User: What surface of nuclear transport factor 2 does this nanobody cover?

Target: MGDKPIWEQIGSSFIQHYYQLFDNDRTQLGAIYIDASCLTWEGQQFQGKAAIVEKLSSLPFQKIQHSITAQDHQPTPDSCIISMVADEDPIMGFHQMFLLKNINDAWVCTNDMFRLALHNFG

Starting nanobody: EVQLQASGGGLVQPGGSLRLSCAASGITLSRASTSWYRQAPGKQREVVATIYSDGTTSYQDSVEGRFTISRDMAKNTVYLQMNSLKPEDTAVYFCNALDLRGTFRTYWGQGTQVTVSS

Co-folded model of the target and the binder:
Amino acid sequence: MGDKPIWEQIGSSFIQHYYQLFDNDRTQLGAIYIDASCLTWEGQQFQGKAAIVEKLSSLPFQKIQHSITAQDHQPTPDSCIISMVADEDPIMGFHQMFLLKNINDAWVCTNDMFRLALHNFG
Amino acid sequence: EVQLQASGGGLVQPGGSLRLSCAASGITLSRASTSWYRQAPGKQREVVATIYSDGTTSYQDSVEGRFTISRDMAKNTVYLQMNSLKPEDTAVYFCNALDLRGTFRTYWGQGTQVTVSS
């Protein structure tokens, strides 16, 4: 499984581990954010690692089984990675976009946008 | 291959101190997020302290002010200094590391028992 472009390898590995952490070990999500990171969750913004982790840890469910139905990954001109995820679960689908940046040989998420999949999504 | 070796547990009286060590090989801790977890009998495993790749830290509320996580890059080792220990701190303590270089794999060390008992 090493024949994909490097940005797809990194992006897909990130997605896999992100949702493992989200579902099983949500307190570890701080490892992938920095103070400059921004999360938008259903239109509400959270700035910085501490606020992001607090928001994600306070979500009203204990575990979410995520079934990723599609992923797209793009390198940016400035060597970041855009990763987009779709879950088309008929009960609770969602879309999420991550911007990944390499800082001191560590990949972190600087931007994160999450939306539940609604028919009026534009 | 990545290995984490946790040590330093033991029996201590309330109010005492212990220092746990987690020595890593196959991974450079400056490019990882490293945490200590604990699991008491009959309880779910919970994070106690984390040191992130950028050197910043976070703590569970019940240990903040008493426990300090730190790392020594020359020895590639993470420490948990536990002061003012209480019986409720009794648990098996585990270290883990999340590799941020691109695989995002998590590695776990073996547990080390900490017992705080009068």

Advisor: It covers helical stretches around the target's Ser13, His17, Gln28 and Ala31, nearby Lys49, and a loop and strand from Asp105 to Trp107. Numbering is sequential along each chain, with no antibody scheme. All structures and binding changes here are computed, and none is confirmed by measurement.

User: In the first round, the binder has tyrosine in place of Ser58. Is predicted binding better, worse or the same?

Advisor: Better. This CDR2 serine has no steady contact, whereas the tyrosine reaches the target's Thr27. The binder's Val47 also settles against Gln28, and its Tyr52 hydrogen-bonds to Thr27's backbone. The ring probably extends the interface. This variant becomes the parent sequence, the best so far and the base for new mutations.

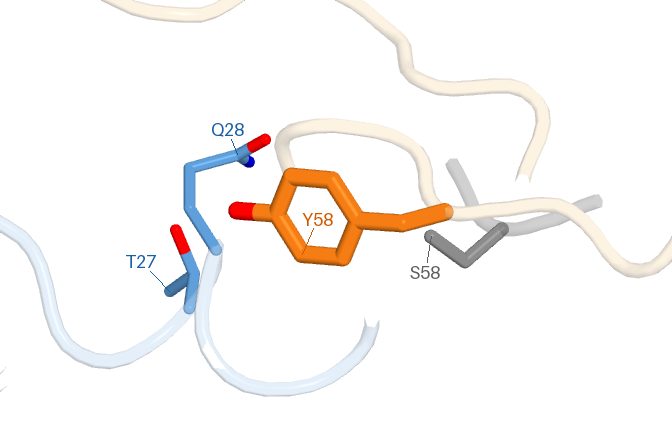
Tyrosine in place of Ser58, with the old side chain gray, the new one orange, and the target's Thr27 and Gln28 blue. Here and below, any dashes link polar atoms that lie close in one sampled model; the text counts only contacts that most of the models share.

User: With tyrosine in place of Ser33, asparagine in place of Tyr58 and glutamine in place of Phe104, is the modelled grip tighter or looser?

Advisor: Much looser, with no reliable pose. In the parent sequence, Ser33 touches the target's Ala31, Tyr58 touches Thr27, and CDR3's Phe104 lies against Ser13, Phe14, His17 and Trp107. Losing two rings may hurt, but no single mutation can be blamed.

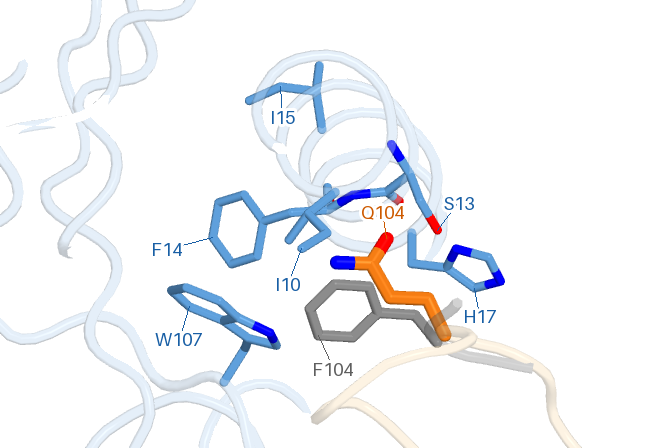
Glutamine in place of Phe104, laid onto the earlier pose near the target's Phe14, His17 and Trp107.

User: Take glutamine in place of Leu100, tyrosine in place of Phe104 and valine in place of Arg105. Is the binder expected to hold on as well as before?

Advisor: Yes, and far better. In CDR3, Gln100 keeps leucine's contact with the target's Ala106 and its backbone pairing with Trp107, adding a hydrogen bond to Ala31's backbone. Tyr104 stays against Phe14, His17 and Trp107, reaches Ile32 and hydrogen-bonds to Trp107's backbone. Arg105 only grazes His17, and valine has no lasting contact. The new polar groups plausibly help, though this round cannot divide the credit. All three mutations enter the parent sequence.

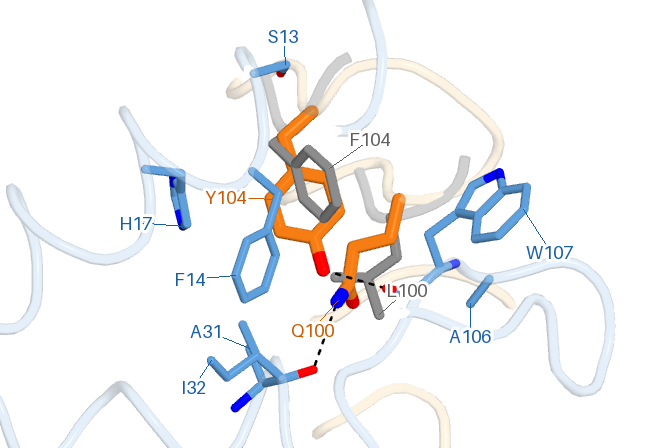
Tyrosine in place of Phe104 and glutamine in place of Leu100, with the target's Phe14, His17, Ala31 and Trp107.

User: Is alanine in place of Gln100 predicted to be better or worse than that?

Advisor: Far worse, and no convincing complex emerges. A methyl group cannot make glutamine's hydrogen bond to the target's Ala31 and offers less surface to Ala106, which may leave CDR3 poorly anchored.

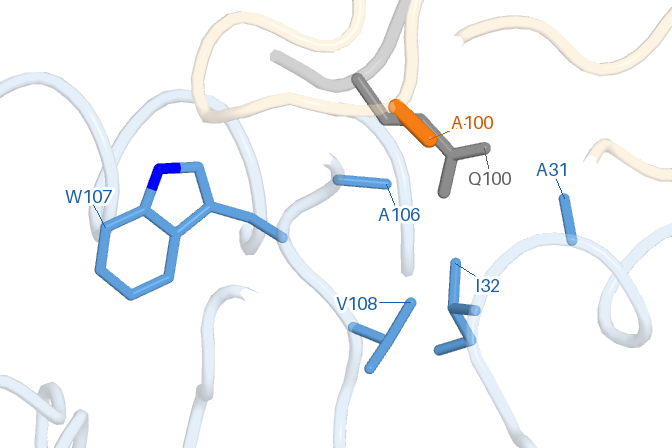
Alanine in place of Gln100, laid onto the earlier pose near the target's Ala31, Ala106 and Trp107.

User: Should leucine in place of Tyr52 bind more tightly or more loosely?

Advisor: Much more loosely, by prediction, and its placement is uncertain. This CDR2 tyrosine covers the target's Gly30 and Ala31 and hydrogen-bonds to Thr27's backbone. Such small residues leave a surface that probably suits a flat ring, and leucine has neither ring nor hydroxyl.

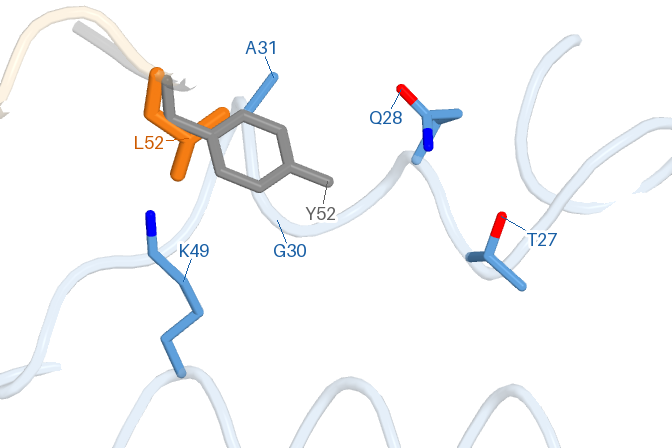
Leucine in place of Tyr52, laid onto the earlier pose near the target's Thr27, Gly30 and Ala31.

User: With arginine in place of Ser35, does the modelled hold stay as good?

Advisor: No, it is far weaker, with no dependable pose. This CDR1 serine hydrogen-bonds to the target's Gln28. Arginine can donate hydrogen bonds too, but may be too long for the space.

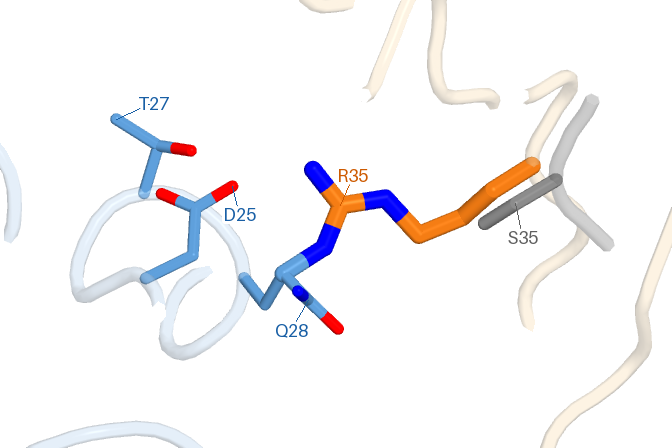
Arginine in place of Ser35, with the target's Asp25, Thr27 and Gln28.

User: How does asparagine in place of Ser33 compare with the parent sequence?

Advisor: Predicted binding is far worse. In CDR1, serine only brushes the target's Ala31, while asparagine presses against it and hydrogen-bonds to its backbone. However, the binder's Thr103 loses Gln9 and its Tyr104 loses Ile32. The local gain may unseat CDR3, though the contacts hardly explain so large a drop.

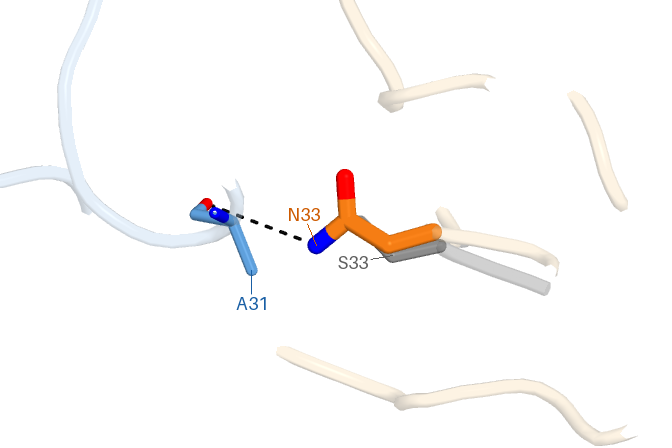
Asparagine in place of Ser33, beside the target's Ala31.

User: Is the expected binding tighter or looser with isoleucine in place of Gln100?

Advisor: Much looser. Isoleucine still touches the target's Ala106, but the hydrogen bond to Ala31 and the backbone pairing with Trp107 disappear. The binder's Arg101 also loses its bond to Trp107. Leucine does allow the pairing, so branching close to the backbone may be part of the problem.

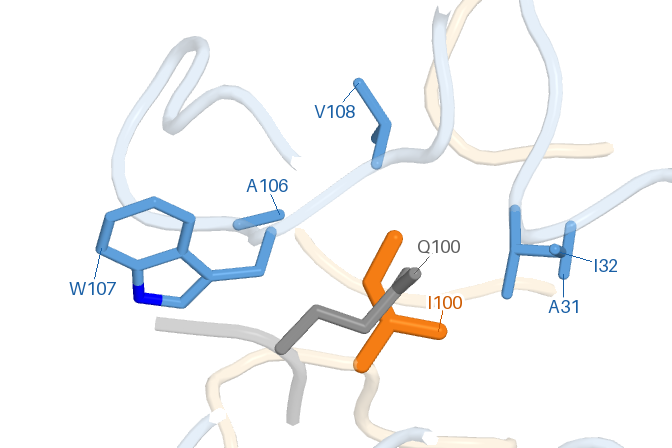
Isoleucine in place of Gln100, with the target's Ala31, Ala106 and Trp107.

User: With isoleucine in place of Leu98, tyrosine in place of Gly102 and phenylalanine in place of Thr103, does the predicted hold survive?

Advisor: It weakens greatly. Within CDR3, Ile98 picks up the target's Leu21, and Phe103 adds Ile6 to threonine's contacts with Gln9, Ile10 and Ser13. Tyr102, like glycine, scarcely touches anything. Elsewhere, the binder's Thr56 loses its bond to Lys49, and its Asp54 nears the target's like-charged Asp35. The added bulk may shift the binder, but the mutations cannot be judged separately.

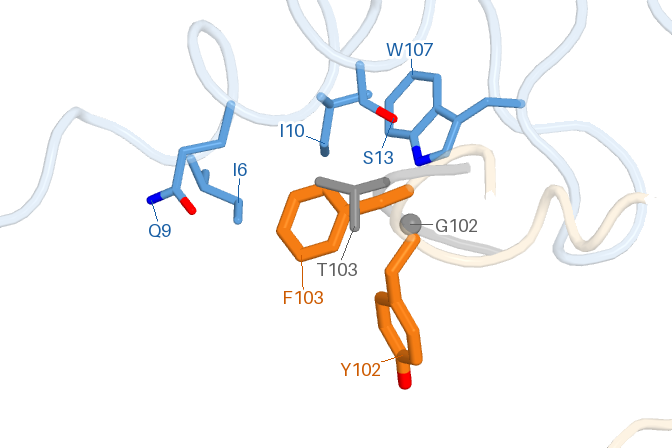
Phenylalanine in place of Thr103 and tyrosine in place of Gly102, with the target's Ile6, Gln9, Ile10 and Ser13.

User: Does lysine in place of Ser35 come out better, worse or the same?

Advisor: Far worse in the prediction, with no trustworthy pose. As with arginine, a long, positively charged side chain seems a poor substitute for the small hydroxyl facing the target's Gln28.

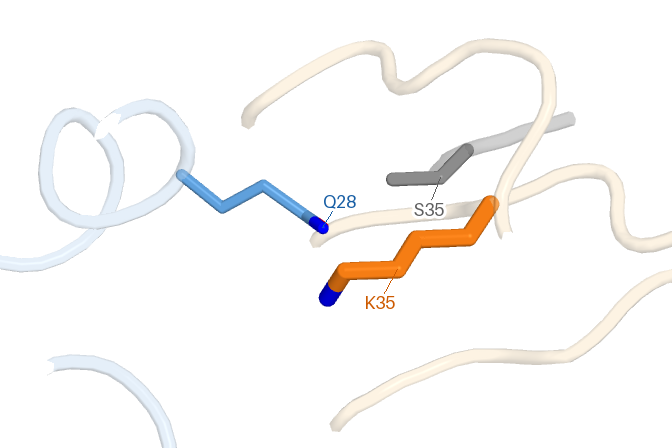
Lysine in place of Ser35, beside the target's Gln28.

User: Do tyrosine in place of Ser35, leucine in place of Gly102 and serine in place of Tyr104 tighten or loosen modelled binding?

Advisor: They loosen it greatly, and the pose is unresolved. The mutations put bulk beside the target's Gln28, remove a flexible CDR3 glycine and strip the ring from Phe14, His17 and Trp107. Any of these could contribute.

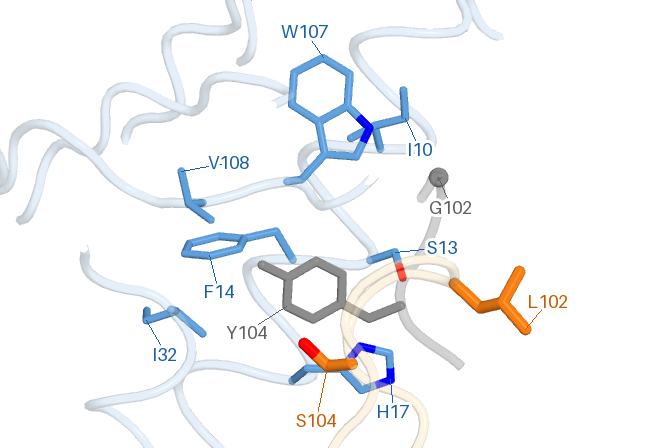
Serine in place of Tyr104 and leucine in place of Gly102, with the target's Ile10, Phe14, His17 and Trp107.

User: Is serine in place of Arg31 expected to hold on as well as the parent sequence?

Advisor: Yes, and even better. This CDR1 arginine forms a salt bridge with the target's Asp105, whereas serine hydrogen-bonds to the backbone of Asn104 and Asp105. An exposed salt bridge competes with water and restrains a flexible side chain, so short backbone bonds may be worth more. Ser31 joins the parent sequence.

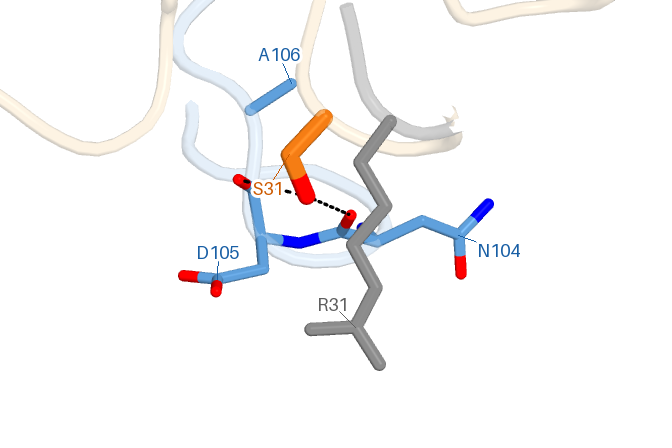
Serine in place of Arg31, with the target's Asn104, Asp105 and Ala106.

User: Are leucine in place of Asp54, arginine in place of Gly102 and leucine in place of Tyr104 predicted to be better or worse?

Advisor: Far worse, without a credible pose. CDR2 gives up the charge that pairs with the target's Lys49, while CDR3 loses its glycine and the ring against Phe14 and Trp107. Their shares of the damage are unknown.

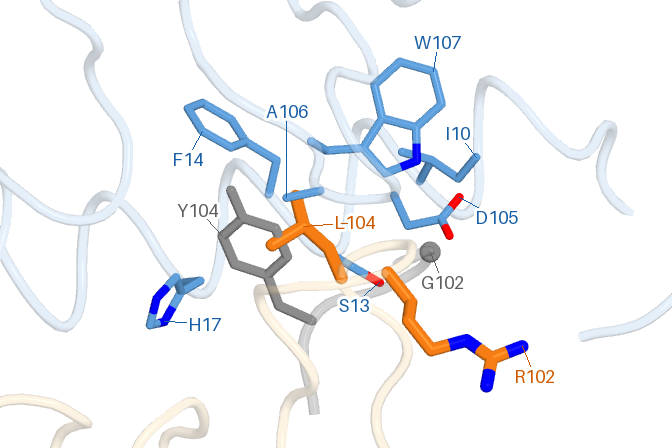
Leucine in place of Tyr104 and arginine in place of Gly102, with the target's Phe14, His17 and Trp107.

User: Does serine in place of Gln100 give a tighter or looser computed grip?

Advisor: Much looser. The backbone pairing with the target's Trp107 remains, but the Ala31 bond and Ala106 contact go, as does the bond from the binder's Arg101 to Trp107. Polarity alone seems insufficient without glutamine's reach.

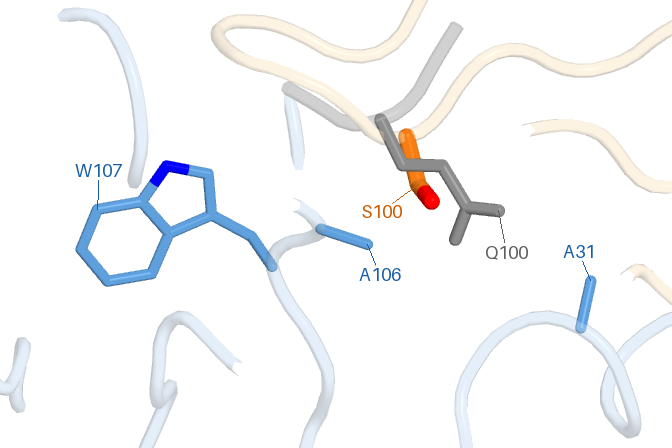
Serine in place of Gln100, with the target's Ala31, Ala106 and Trp107.

User: With glycine in place of Ser35, lysine in place of Thr50 and asparagine in place of Tyr52, should the binder hold on as well?

Advisor: No, the predicted hold is far weaker and the pose unreliable. Ser35 now only grazes the target's Gln28, but CDR2's Thr50 hydrogen-bonds to it, and Tyr52 covers Gly30 and Ala31. Disturbing these neighbors together probably spoils the fit to that helix.

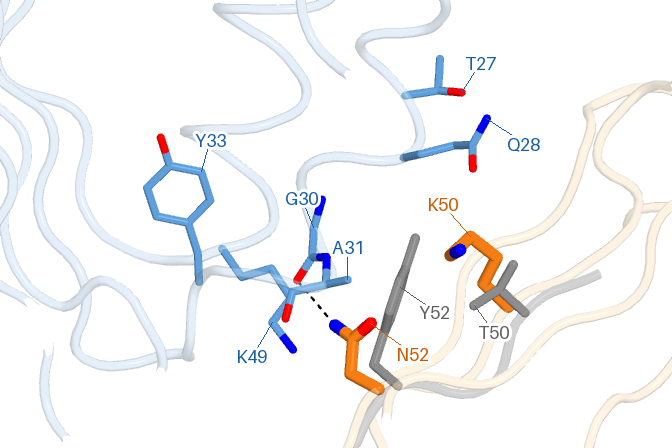
Asparagine in place of Tyr52 and lysine in place of Thr50, with the target's Thr27, Gln28, Gly30 and Ala31.

User: Is alanine in place of Tyr104 better, worse or the same in the model?

Advisor: Worse. Alanine keeps the backbone bond to the target's Ser13 and still touches His17, but loses Phe14, Ile32 and Trp107. The ring's burial against those hydrophobic residues likely matters.

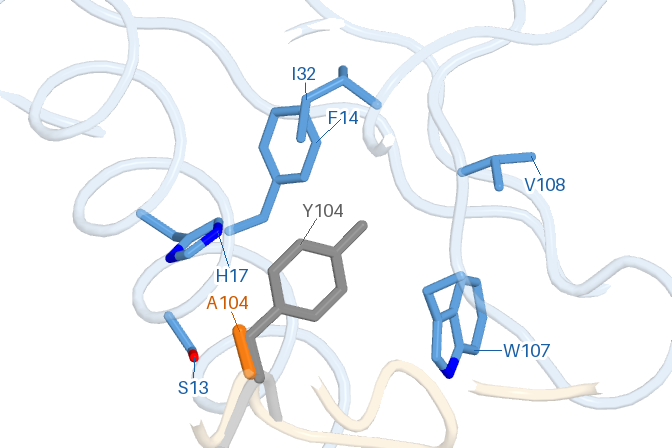
Alanine in place of Tyr104, with the target's Phe14, His17, Ile32 and Trp107.

User: Is glutamate in place of Tyr52 expected to bind more tightly or more loosely?

Advisor: Much more loosely. The binder adopts a different pose, with glutamate hydrogen-bonding to the target's His17 instead of covering Gly30 and Ala31. Together with the leucine result, this suggests the original placement relies on tyrosine's ring, its hydroxyl or both.

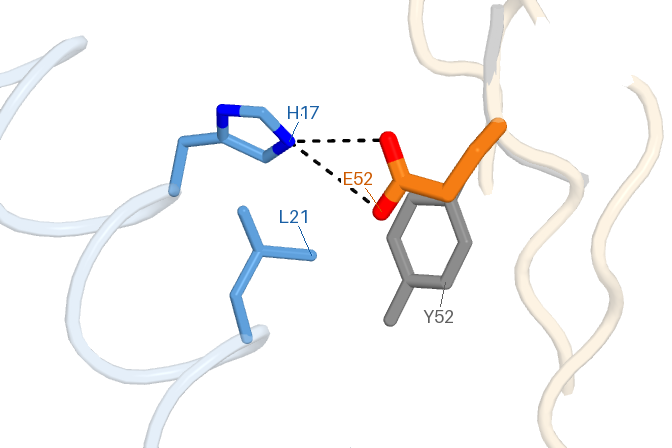
Glutamate in place of Tyr52, with the old binder laid onto the new pose near the target's His17 and Leu21.

User: With histidine in place of Tyr104, is the predicted hold as good as before?

Advisor: No, it holds on less well. Histidine retains the target's Ser13, His17 and Trp107 as neighbors, but loses Phe14, Ile32 and the bond to Trp107's backbone. Its smaller, more polar ring apparently fills the site less well.

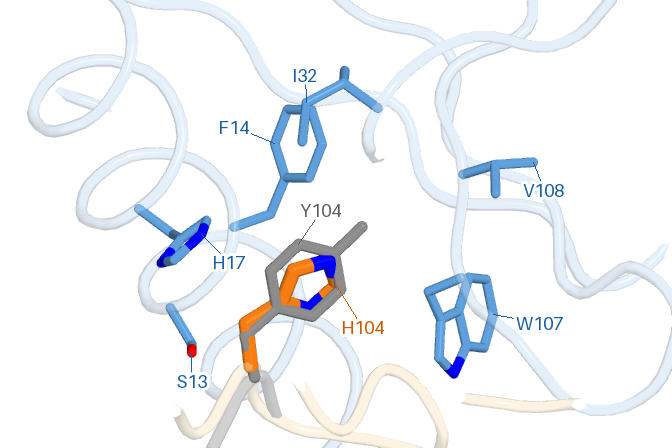
Histidine in place of Tyr104, with the target's Phe14, His17, Ile32 and Trp107.

User: Which design is best overall, and what does this target want?

Advisor: The best carries Ser31, Tyr58, Gln100, Tyr104 and Val105. It has a confidently modelled interface and is predicted to bind far better than the start.

Final nanobody: EVQLQASGGGLVQPGGSLRLSCAASGITLSSASTSWYRQAPGKQREVVATIYSDGTTYYQDSVEGRFTISRDMAKNTVYLQMNSLKPEDTAVYFCNALDQRGTYVTYWGQGTQVTVSS

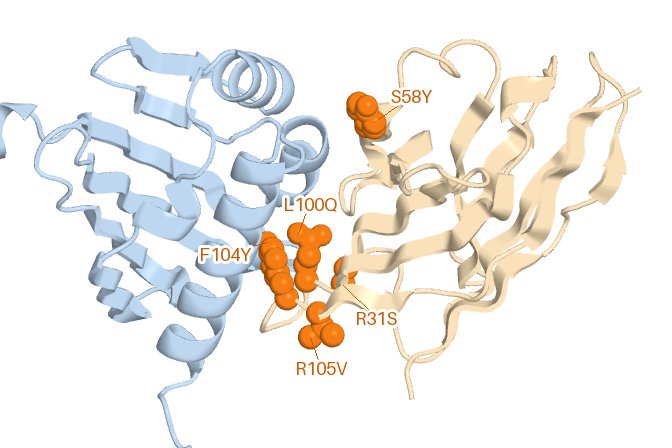
The final complex, with the target pale blue, the binder pale orange and side chains that differ from the start as orange spheres.

Advisor: In CDR3, the predictions favor glutamine at 100, reaching the target's Ala31 while its backbone pairs with Trp107, and tyrosine at 104, lying against Phe14, His17, Ile32 and Trp107. In CDR2, they favor tyrosines at 52 and 58 around the target's Thr27 to Ala31. In CDR1, they favor serine at 31, bonding to the target's loop backbone. The binder's Thr50 on Gln28, and its Asp54 and Thr56 on Lys49, supply polar contacts, though none is tested alone.

The predictions argue against shortening Gln100 or swapping it for isoleucine, replacing the rings at 52 or 104 with smaller side chains, putting long positive residues at 35, or enlarging Ser33, even when that adds a hydrogen bond.